Engineer: The target is an acyltransferase from a Phycisphaerae bacterium: MKCGIRVRVRRSVVIDKPWNVEVDDLVMFGDGAIVNAGEKITIGKRTTISQYAMLITVSGTTESGGKLDVRKEIKIEDDCWVASDAVVLPGSVIEEGVVVGARGCVDGRLPRWKICTGEPAVPRGDRVLYGTT

The starting binder is a nanobody: QVQLQESGGGLVQPGGSLRLSCAASGSTLPFFRMGWYRQDPGKGRELVALITLTGGTDYAGSVKGRFTISRDNAKNTVYLEMSSLKPEDTAVYYCNASILDENLKLLIFWGQGTQVTVSS

Here is the predicted structure of the unmutated complex.
Amino acid sequence: MKCGIRVRVRRSVVIDKPWNVEVDDLVMFGDGAIVNAGEKITIGKRTTISQYAMLITVSGTTESGGKLDVRKEIKIEDDCWVASDAVVLPGSVIEEGVVVGARGCVDGRLPRWKICTGEPAVPRGDRVLYGTT
Amino acid sequence: QVQLQESGGGLVQPGGSLRLSCAASGSTLPFFRMGWYRQDPGKGRELVALITLTGGTDYAGSVKGRFTISRDNAKNTVYLEMSSLKPEDTAVYYCNASILDENLKLLIFWGQGTQVTVSS
Repeated sequence: MKCGIRVRVRRSVVIDKPWNVEVDDLVMFGDGAIVNAGEKITIGKRTTISQYAMLITVSGTTESGGKLDVRKEIKIEDDCWVASDAVVLPGSVIEEGVVVGARGCVDGRLPRWKICTGEPAVPRGDRVLYGTT
Repeated sequence: QVQLQESGGGLVQPGGSLRLSCAASGSTLPFFRMGWYRQDPGKGRELVALITLTGGTDYAGSVKGRFTISRDNAKNTVYLEMSSLKPEDTAVYYCNASILDENLKLLIFWGQGTQVTVSS
């Protein structure tokens, strides 16, 4: 895994194909986070991937009597917080400063400096640092 | 291999109750996320409720306070207790579940659906 300075990875974190993962400075992975890097994953500075969150670049479904596989890169920009049990699906782009709420399911692009929740995760409000919300 | 079987649907009067069950078979690995979606004719599927392996739950706003999701990990079964049913809850309800395979690929499974009809 190509990583910046002061990156924290808890012992229980599982990373598949770490050569496809690039993390910038001060990135933190919480306990039980799962990283499937079948395609490239990039994570910007000061971003936290919380406990049991999953970053998934390869997925499949068997509903239609065959396999529908999706294999796409993930980009997570600076200052993001991916909360506990969140799932980031193939092809997702989490722009700077986004919070993904607990158990959120990201399938697509999340706009900068928003709090996004649900399945699918969608913007619910603005993220404010050190202020009233 | 992995199969999801829904049961418990049917016809019920407004204000009535139903319990949906979804039994998963064919996997020895735990299901990380399990949930219920519903679909009206001509519309997309919408999330009704989900439950994660850690027991966290989320609900669609239209069903909060009326529906309860739960899971039995020993049986790989998820339940949806539906109460105070309204005509607008009429839909085909689909079970959804996901697992990570040995290569950490996310595998997503859907059931065949069970009809819920709320009508006087």

Where do they meet?

Analyst: The binder's CDR3 lies along target strands carrying Ile34, Asn36 and Met54 through Thr61. CDR1 and CDR2 face a charged patch formed by target Asp85, Arg103 and Glu119. Numbering is sequential along each chain, with no antibody scheme. All structures and binding outcomes here are computed predictions, not measurements.

Engineer: Each step mutates the parent, the best binder so far. Do threonine 52 to tyrosine and lysine 105 to methionine compromise recognition?

Analyst: Binder Thr52 rests against target Arg103, while binder Lys105 forms a salt bridge with target Asp69. Yes, predicted recognition is severely compromised. No reliable pose emerges, so crowding and a lost charge pair are only possible causes.

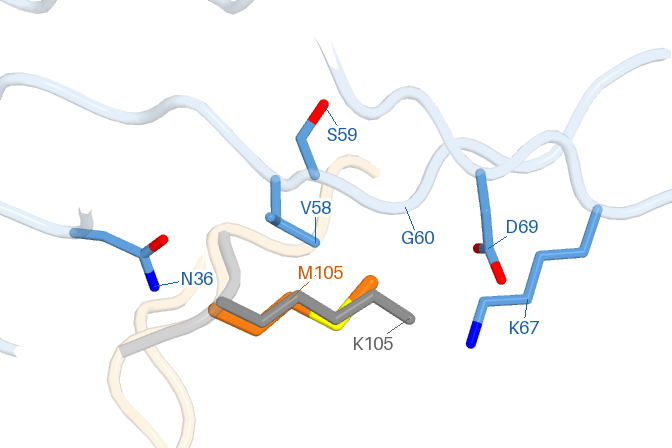
Lysine 105 to methionine, with the old side chain gray, the new one orange, and target residues including Val58, Ser59 and Asp69 blue. Here and below, any dashes link polar atoms that lie close in one sampled model; only those that persist from model to model count as bonds in the text.

Engineer: Are aspartate 58 to lysine and isoleucine 108 to threonine deleterious?

Analyst: The aspartate pairs with target Arg103, and the isoleucine touches target Thr61. Yes, they are predicted to be strongly deleterious. The binder's placement becomes uncertain, though lysine beside arginine would plausibly turn attraction into repulsion.

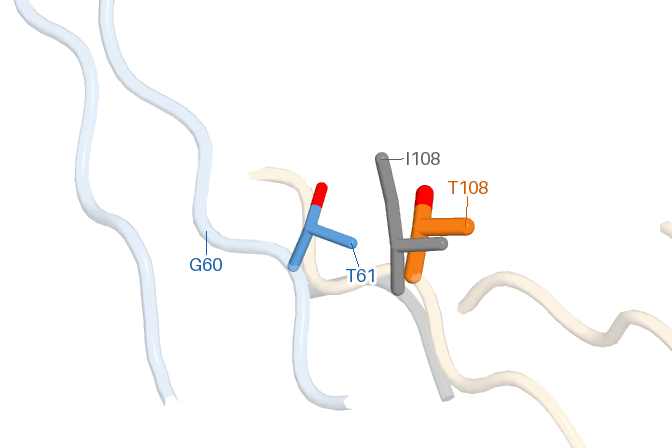
Isoleucine 108 to threonine, beside target Gly60 and Thr61.

Engineer: Which is predicted to bind more tightly, the parent or a variant with leucine 50 to tryptophan and leucine 106 to tyrosine?

Analyst: The first leucine contacts target Glu119, the second target Ile56 and Ser59. The parent is predicted to bind far more tightly. The tryptophan meets target Arg103, and the tyrosine adds target Met54, Val87 and Leu89. These extra contacts do not explain the loss, though the rings may be too bulky.

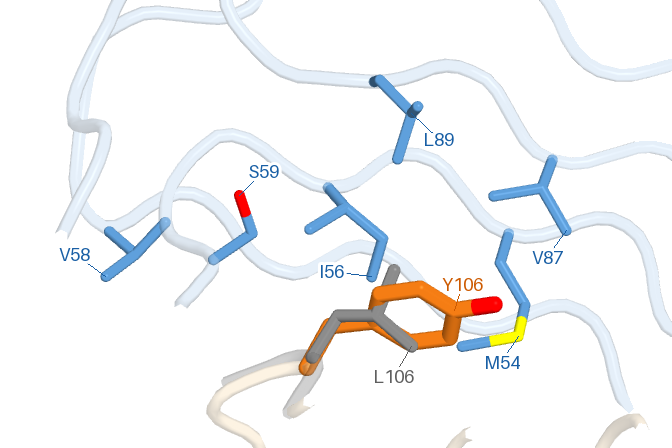
Leucine 106 to tyrosine, among target Met54, Ile56, Val87 and Leu89.

Engineer: Briefly, what is the expected effect of arginine 33 to serine with threonine 52 to glutamine?

Analyst: The arginine pairs with target Glu119 and hydrogen-bonds to the backbones of target Asp85 and Arg103; the threonine also touches Arg103. Binding is expected to diminish greatly. There is no dependable pose, but serine is probably too short to replace those links.

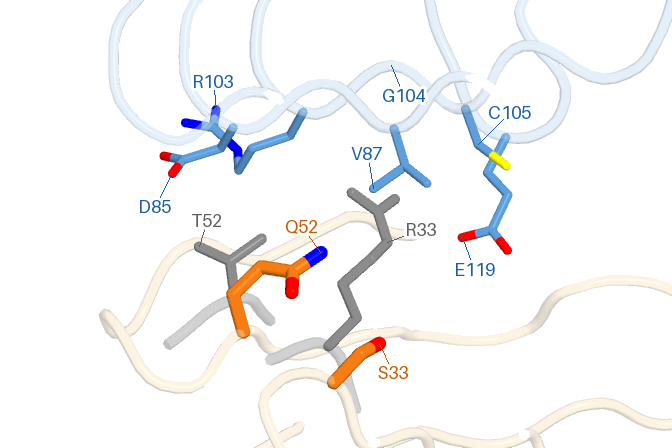
Arginine 33 to serine and threonine 52 to glutamine, near target Asp85, Arg103 and Glu119.

Engineer: Classify the predicted effect of glycine 56 to aspartate with aspartate 58 to glutamate: affinity-enhancing, affinity-reducing or neutral?

Analyst: The glycine grazes target Arg103, the original aspartate's salt-bridge partner. The prediction is strongly affinity-reducing. Without a trustworthy pose, I can only suggest that this spot is sensitive to side-chain length or added negative charge.

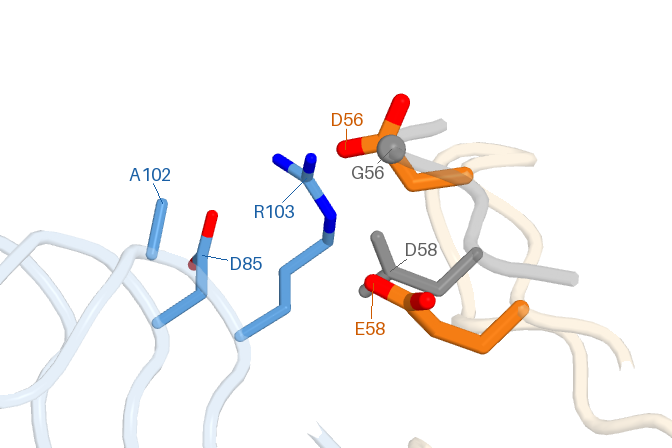
Glycine 56 to aspartate and aspartate 58 to glutamate, near target Asp85, Ala102 and Arg103.

Engineer: What happens to binding with arginine 33 to lysine and glycine 56 to serine?

Analyst: The arginine links target Asp85, Val87, Arg103 and Glu119, while the glycine makes little contact. Predicted binding decreases. Lysine keeps only the salt bridge, serine meets target Arg103, and binder Thr54 loses its hydrogen bond to target Asp85. Replacing the flexible glycine may disturb CDR2, but neither mutation is isolated.

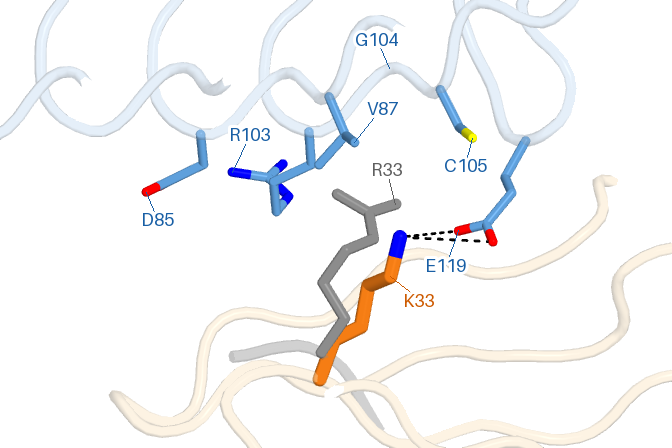
Arginine 33 to lysine, facing target Asp85, Val87, Arg103 and Glu119.

Engineer: Do leucine 100 to tyrosine and leucine 106 to phenylalanine compromise recognition?

Analyst: The first leucine sits against target Ile34 and Met54; the second makes backbone hydrogen bonds with target Val58 and Gly60. Yes, modelled recognition suffers badly. The tyrosine hydrogen-bonds to target Asn36 and the phenylalanine reaches target Val87 and Leu89, but the Val58 bond disappears. The rings may push CDR3 out of alignment.

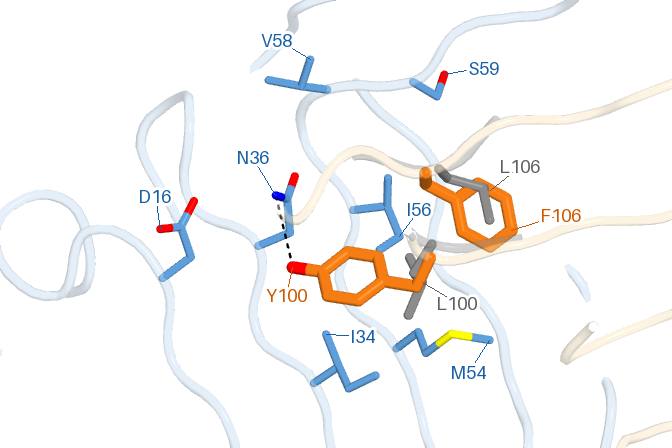
Leucine 100 to tyrosine and leucine 106 to phenylalanine, with target Ile34, Asn36, Met54 and Ile56.

Engineer: Is mutating leucine 100 to isoleucine and leucine 104 to isoleucine deleterious?

Analyst: Both leucines lean on target Ile34. Yes, it is highly deleterious in the prediction. Neither isoleucine retains that contact, although binder Ile104 gains target Val14, and binder Leu106 loses its bond to target Val58. Side-chain shape seems to matter here, beyond hydrophobicity.

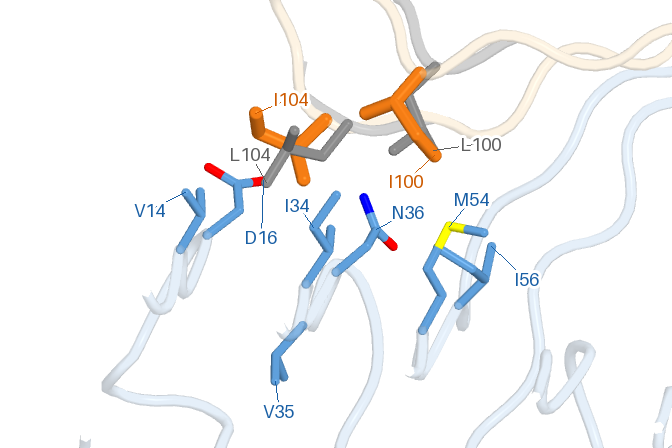
Leucines 100 and 104 to isoleucine, near target Val14, Ile34, Asn36 and Met54.

Engineer: Compare the parent with aspartate 58 to glycine plus leucine 104 to asparagine. Which is expected to bind more tightly?

Analyst: The aspartate holds target Arg103, and the leucine covers target Asp16, Ile34 and Asn36. The parent has the better computed binding. Asparagine gains a hydrogen bond to target Asp16 but leaves Ile34, and glycine scarcely reaches target Arg103. The new bond probably cannot repay those losses.

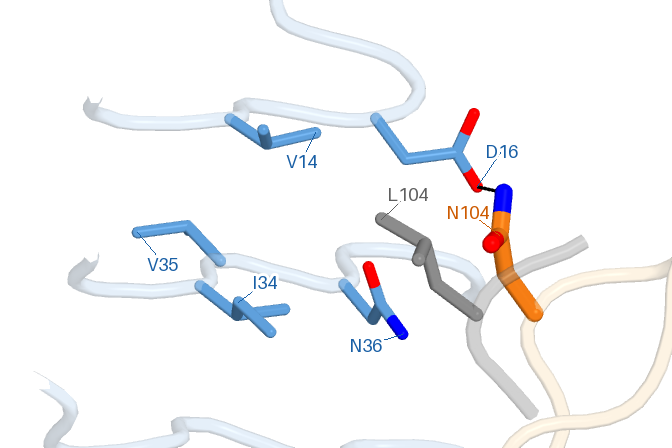
Leucine 104 to asparagine, beside target Asp16, Ile34 and Asn36.

Engineer: What effect is expected from arginine 33 to methionine and threonine 54 to tyrosine?

Analyst: Both original residues hydrogen-bond to target Asp85, and the arginine also pairs with target Glu119. Binding is expected to fall sharply. No clear pose remains; removing a positive charge between two acids is one plausible cause.

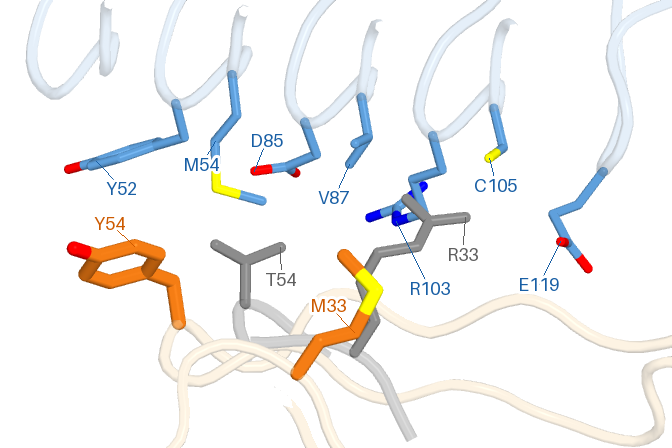
Arginine 33 to methionine and threonine 54 to tyrosine, near target Tyr52, Asp85 and Glu119.

Engineer: How would you classify threonine 54 to arginine with aspartate 58 to asparagine?

Analyst: The threonine bonds to target Asp85, the aspartate to target Arg103. The pair is predicted to be affinity-enhancing, and this variant becomes the parent. The new arginine forms a salt bridge with target Asp85 and lies against Tyr52. The asparagine hydrogen-bonds to target Arg103 and the Ala102 backbone. Either could help: arginine complements an acid, and an amide can both donate and accept hydrogen bonds.

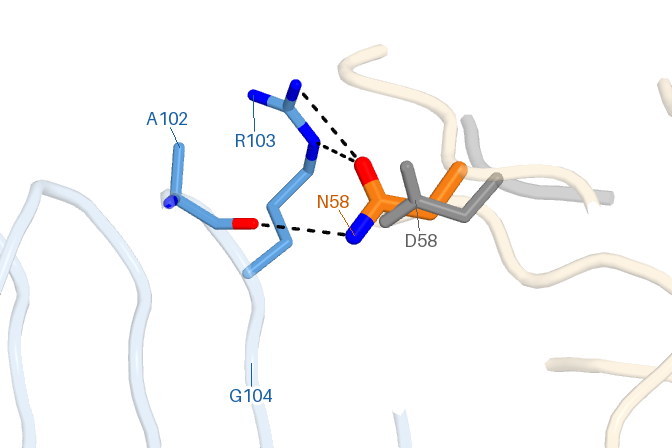
Aspartate 58 to asparagine, with target Ala102, Arg103 and Gly104.

Engineer: If this parent receives arginine 33 to lysine and leucine 107 to glutamine, what happens?

Analyst: The arginine still spans the charged patch, while the leucine only brushes target Gly60. Predicted binding stays about level, so the parent is kept. Lysine retains just the bridge to target Glu119, and glutamine remains peripheral. Positive charge may suffice at binder position 33, at least in this parent.

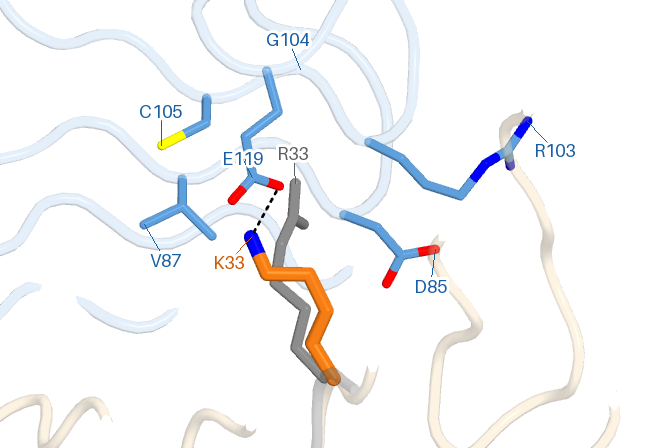
Arginine 33 to lysine, near target Asp85, Arg103 and Glu119.

Engineer: Do serine 98 to lysine and glutamate 102 to arginine compromise recognition?

Analyst: Neither original residue has a steady target contact. No, predicted recognition improves, and both mutations enter the parent. The lysine forms a salt bridge with target Glu119, and binder Thr52 gains contact with target Asp85. The arginine finds no lasting partner, so the bridge is the visible explanation, though the overall charge shift may contribute.

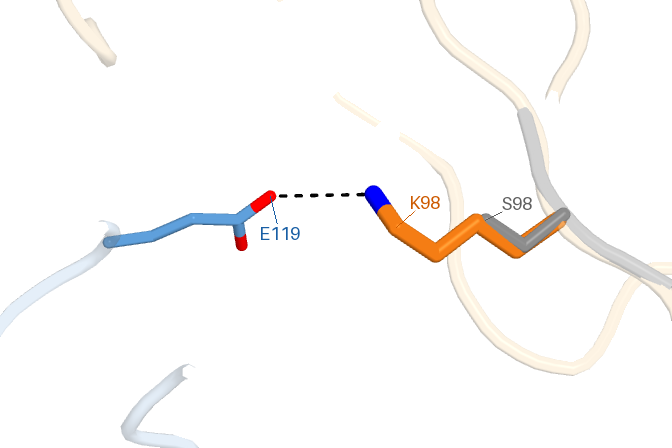
Serine 98 to lysine, beside target Glu119.

Engineer: Are lysine 98 to leucine and asparagine 103 to aspartate deleterious?

Analyst: The lysine pairs with target Glu119; the asparagine now only skims target Asp16 and Asn36. Yes, the step is predicted to be deleterious. Leucine makes no stable contact, and aspartate stays marginal. The missing salt bridge may be responsible, but so may an acid near target Asp16.

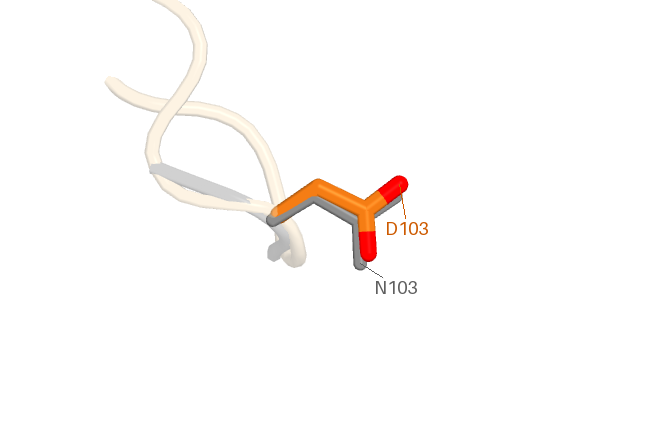
Asparagine 103 to aspartate, with no target residue close enough to draw.

Engineer: Which has the tighter predicted binding, the parent or glycine 56 to aspartate with asparagine 58 to glutamine?

Analyst: The glycine lies at the edge of target Arg103, while the asparagine bonds to that residue and target Ala102. The prediction favors the parent. Glutamine loses both hydrogen bonds, and aspartate touches target Arg103 but approaches Asp85. Excess length and charge repulsion are plausible causes.

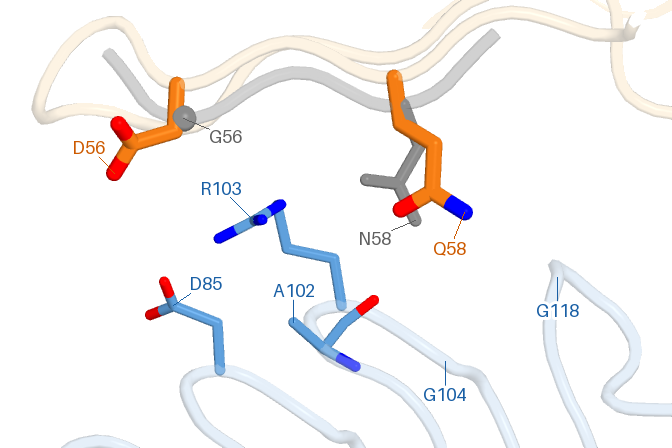
Glycine 56 to aspartate and asparagine 58 to glutamine, near target Asp85, Ala102 and Arg103.

Engineer: Which design is best overall?

Analyst: It carries threonine 54 to arginine, aspartate 58 to asparagine, serine 98 to lysine and glutamate 102 to arginine, and is predicted to bind far better than the start: QVQLQESGGGLVQPGGSLRLSCAASGSTLPFFRMGWYRQDPGKGRELVALITLRGGTNYAGSVKGRFTISRDNAKNTVYLEMSSLKPEDTAVYYCNAKILDRNLKLLIFWGQGTQVTVSS

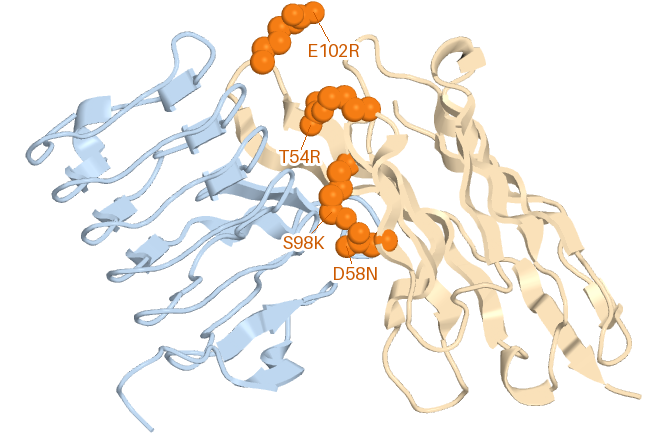
The final complex, with the target pale blue, the binder pale orange and side chains that differ from the start as orange spheres.

Engineer: What does this target want from a binder?

Analyst: The predictions favor positive side chains facing its acids: binder Arg33 and Lys98 at target Glu119, binder Arg54 at target Asp85, binder Lys105 at target Asp69, and binder Arg45 at target Glu63. Beside target Arg103, they favor a short amide at binder position 58 and glycine at 56. Along the strands, they favor binder leucines at 100, 104 and 106, with backbone hydrogen bonds from 104, 106 and 108.

Because the mutations come in pairs, individual preferences are inferences. The predictions argue against removing the binder's positive charge at 33 or 98, lengthening 58, placing an acid at 56, or swapping those leucines for aromatic or beta-branched residues, even when doing so adds contacts.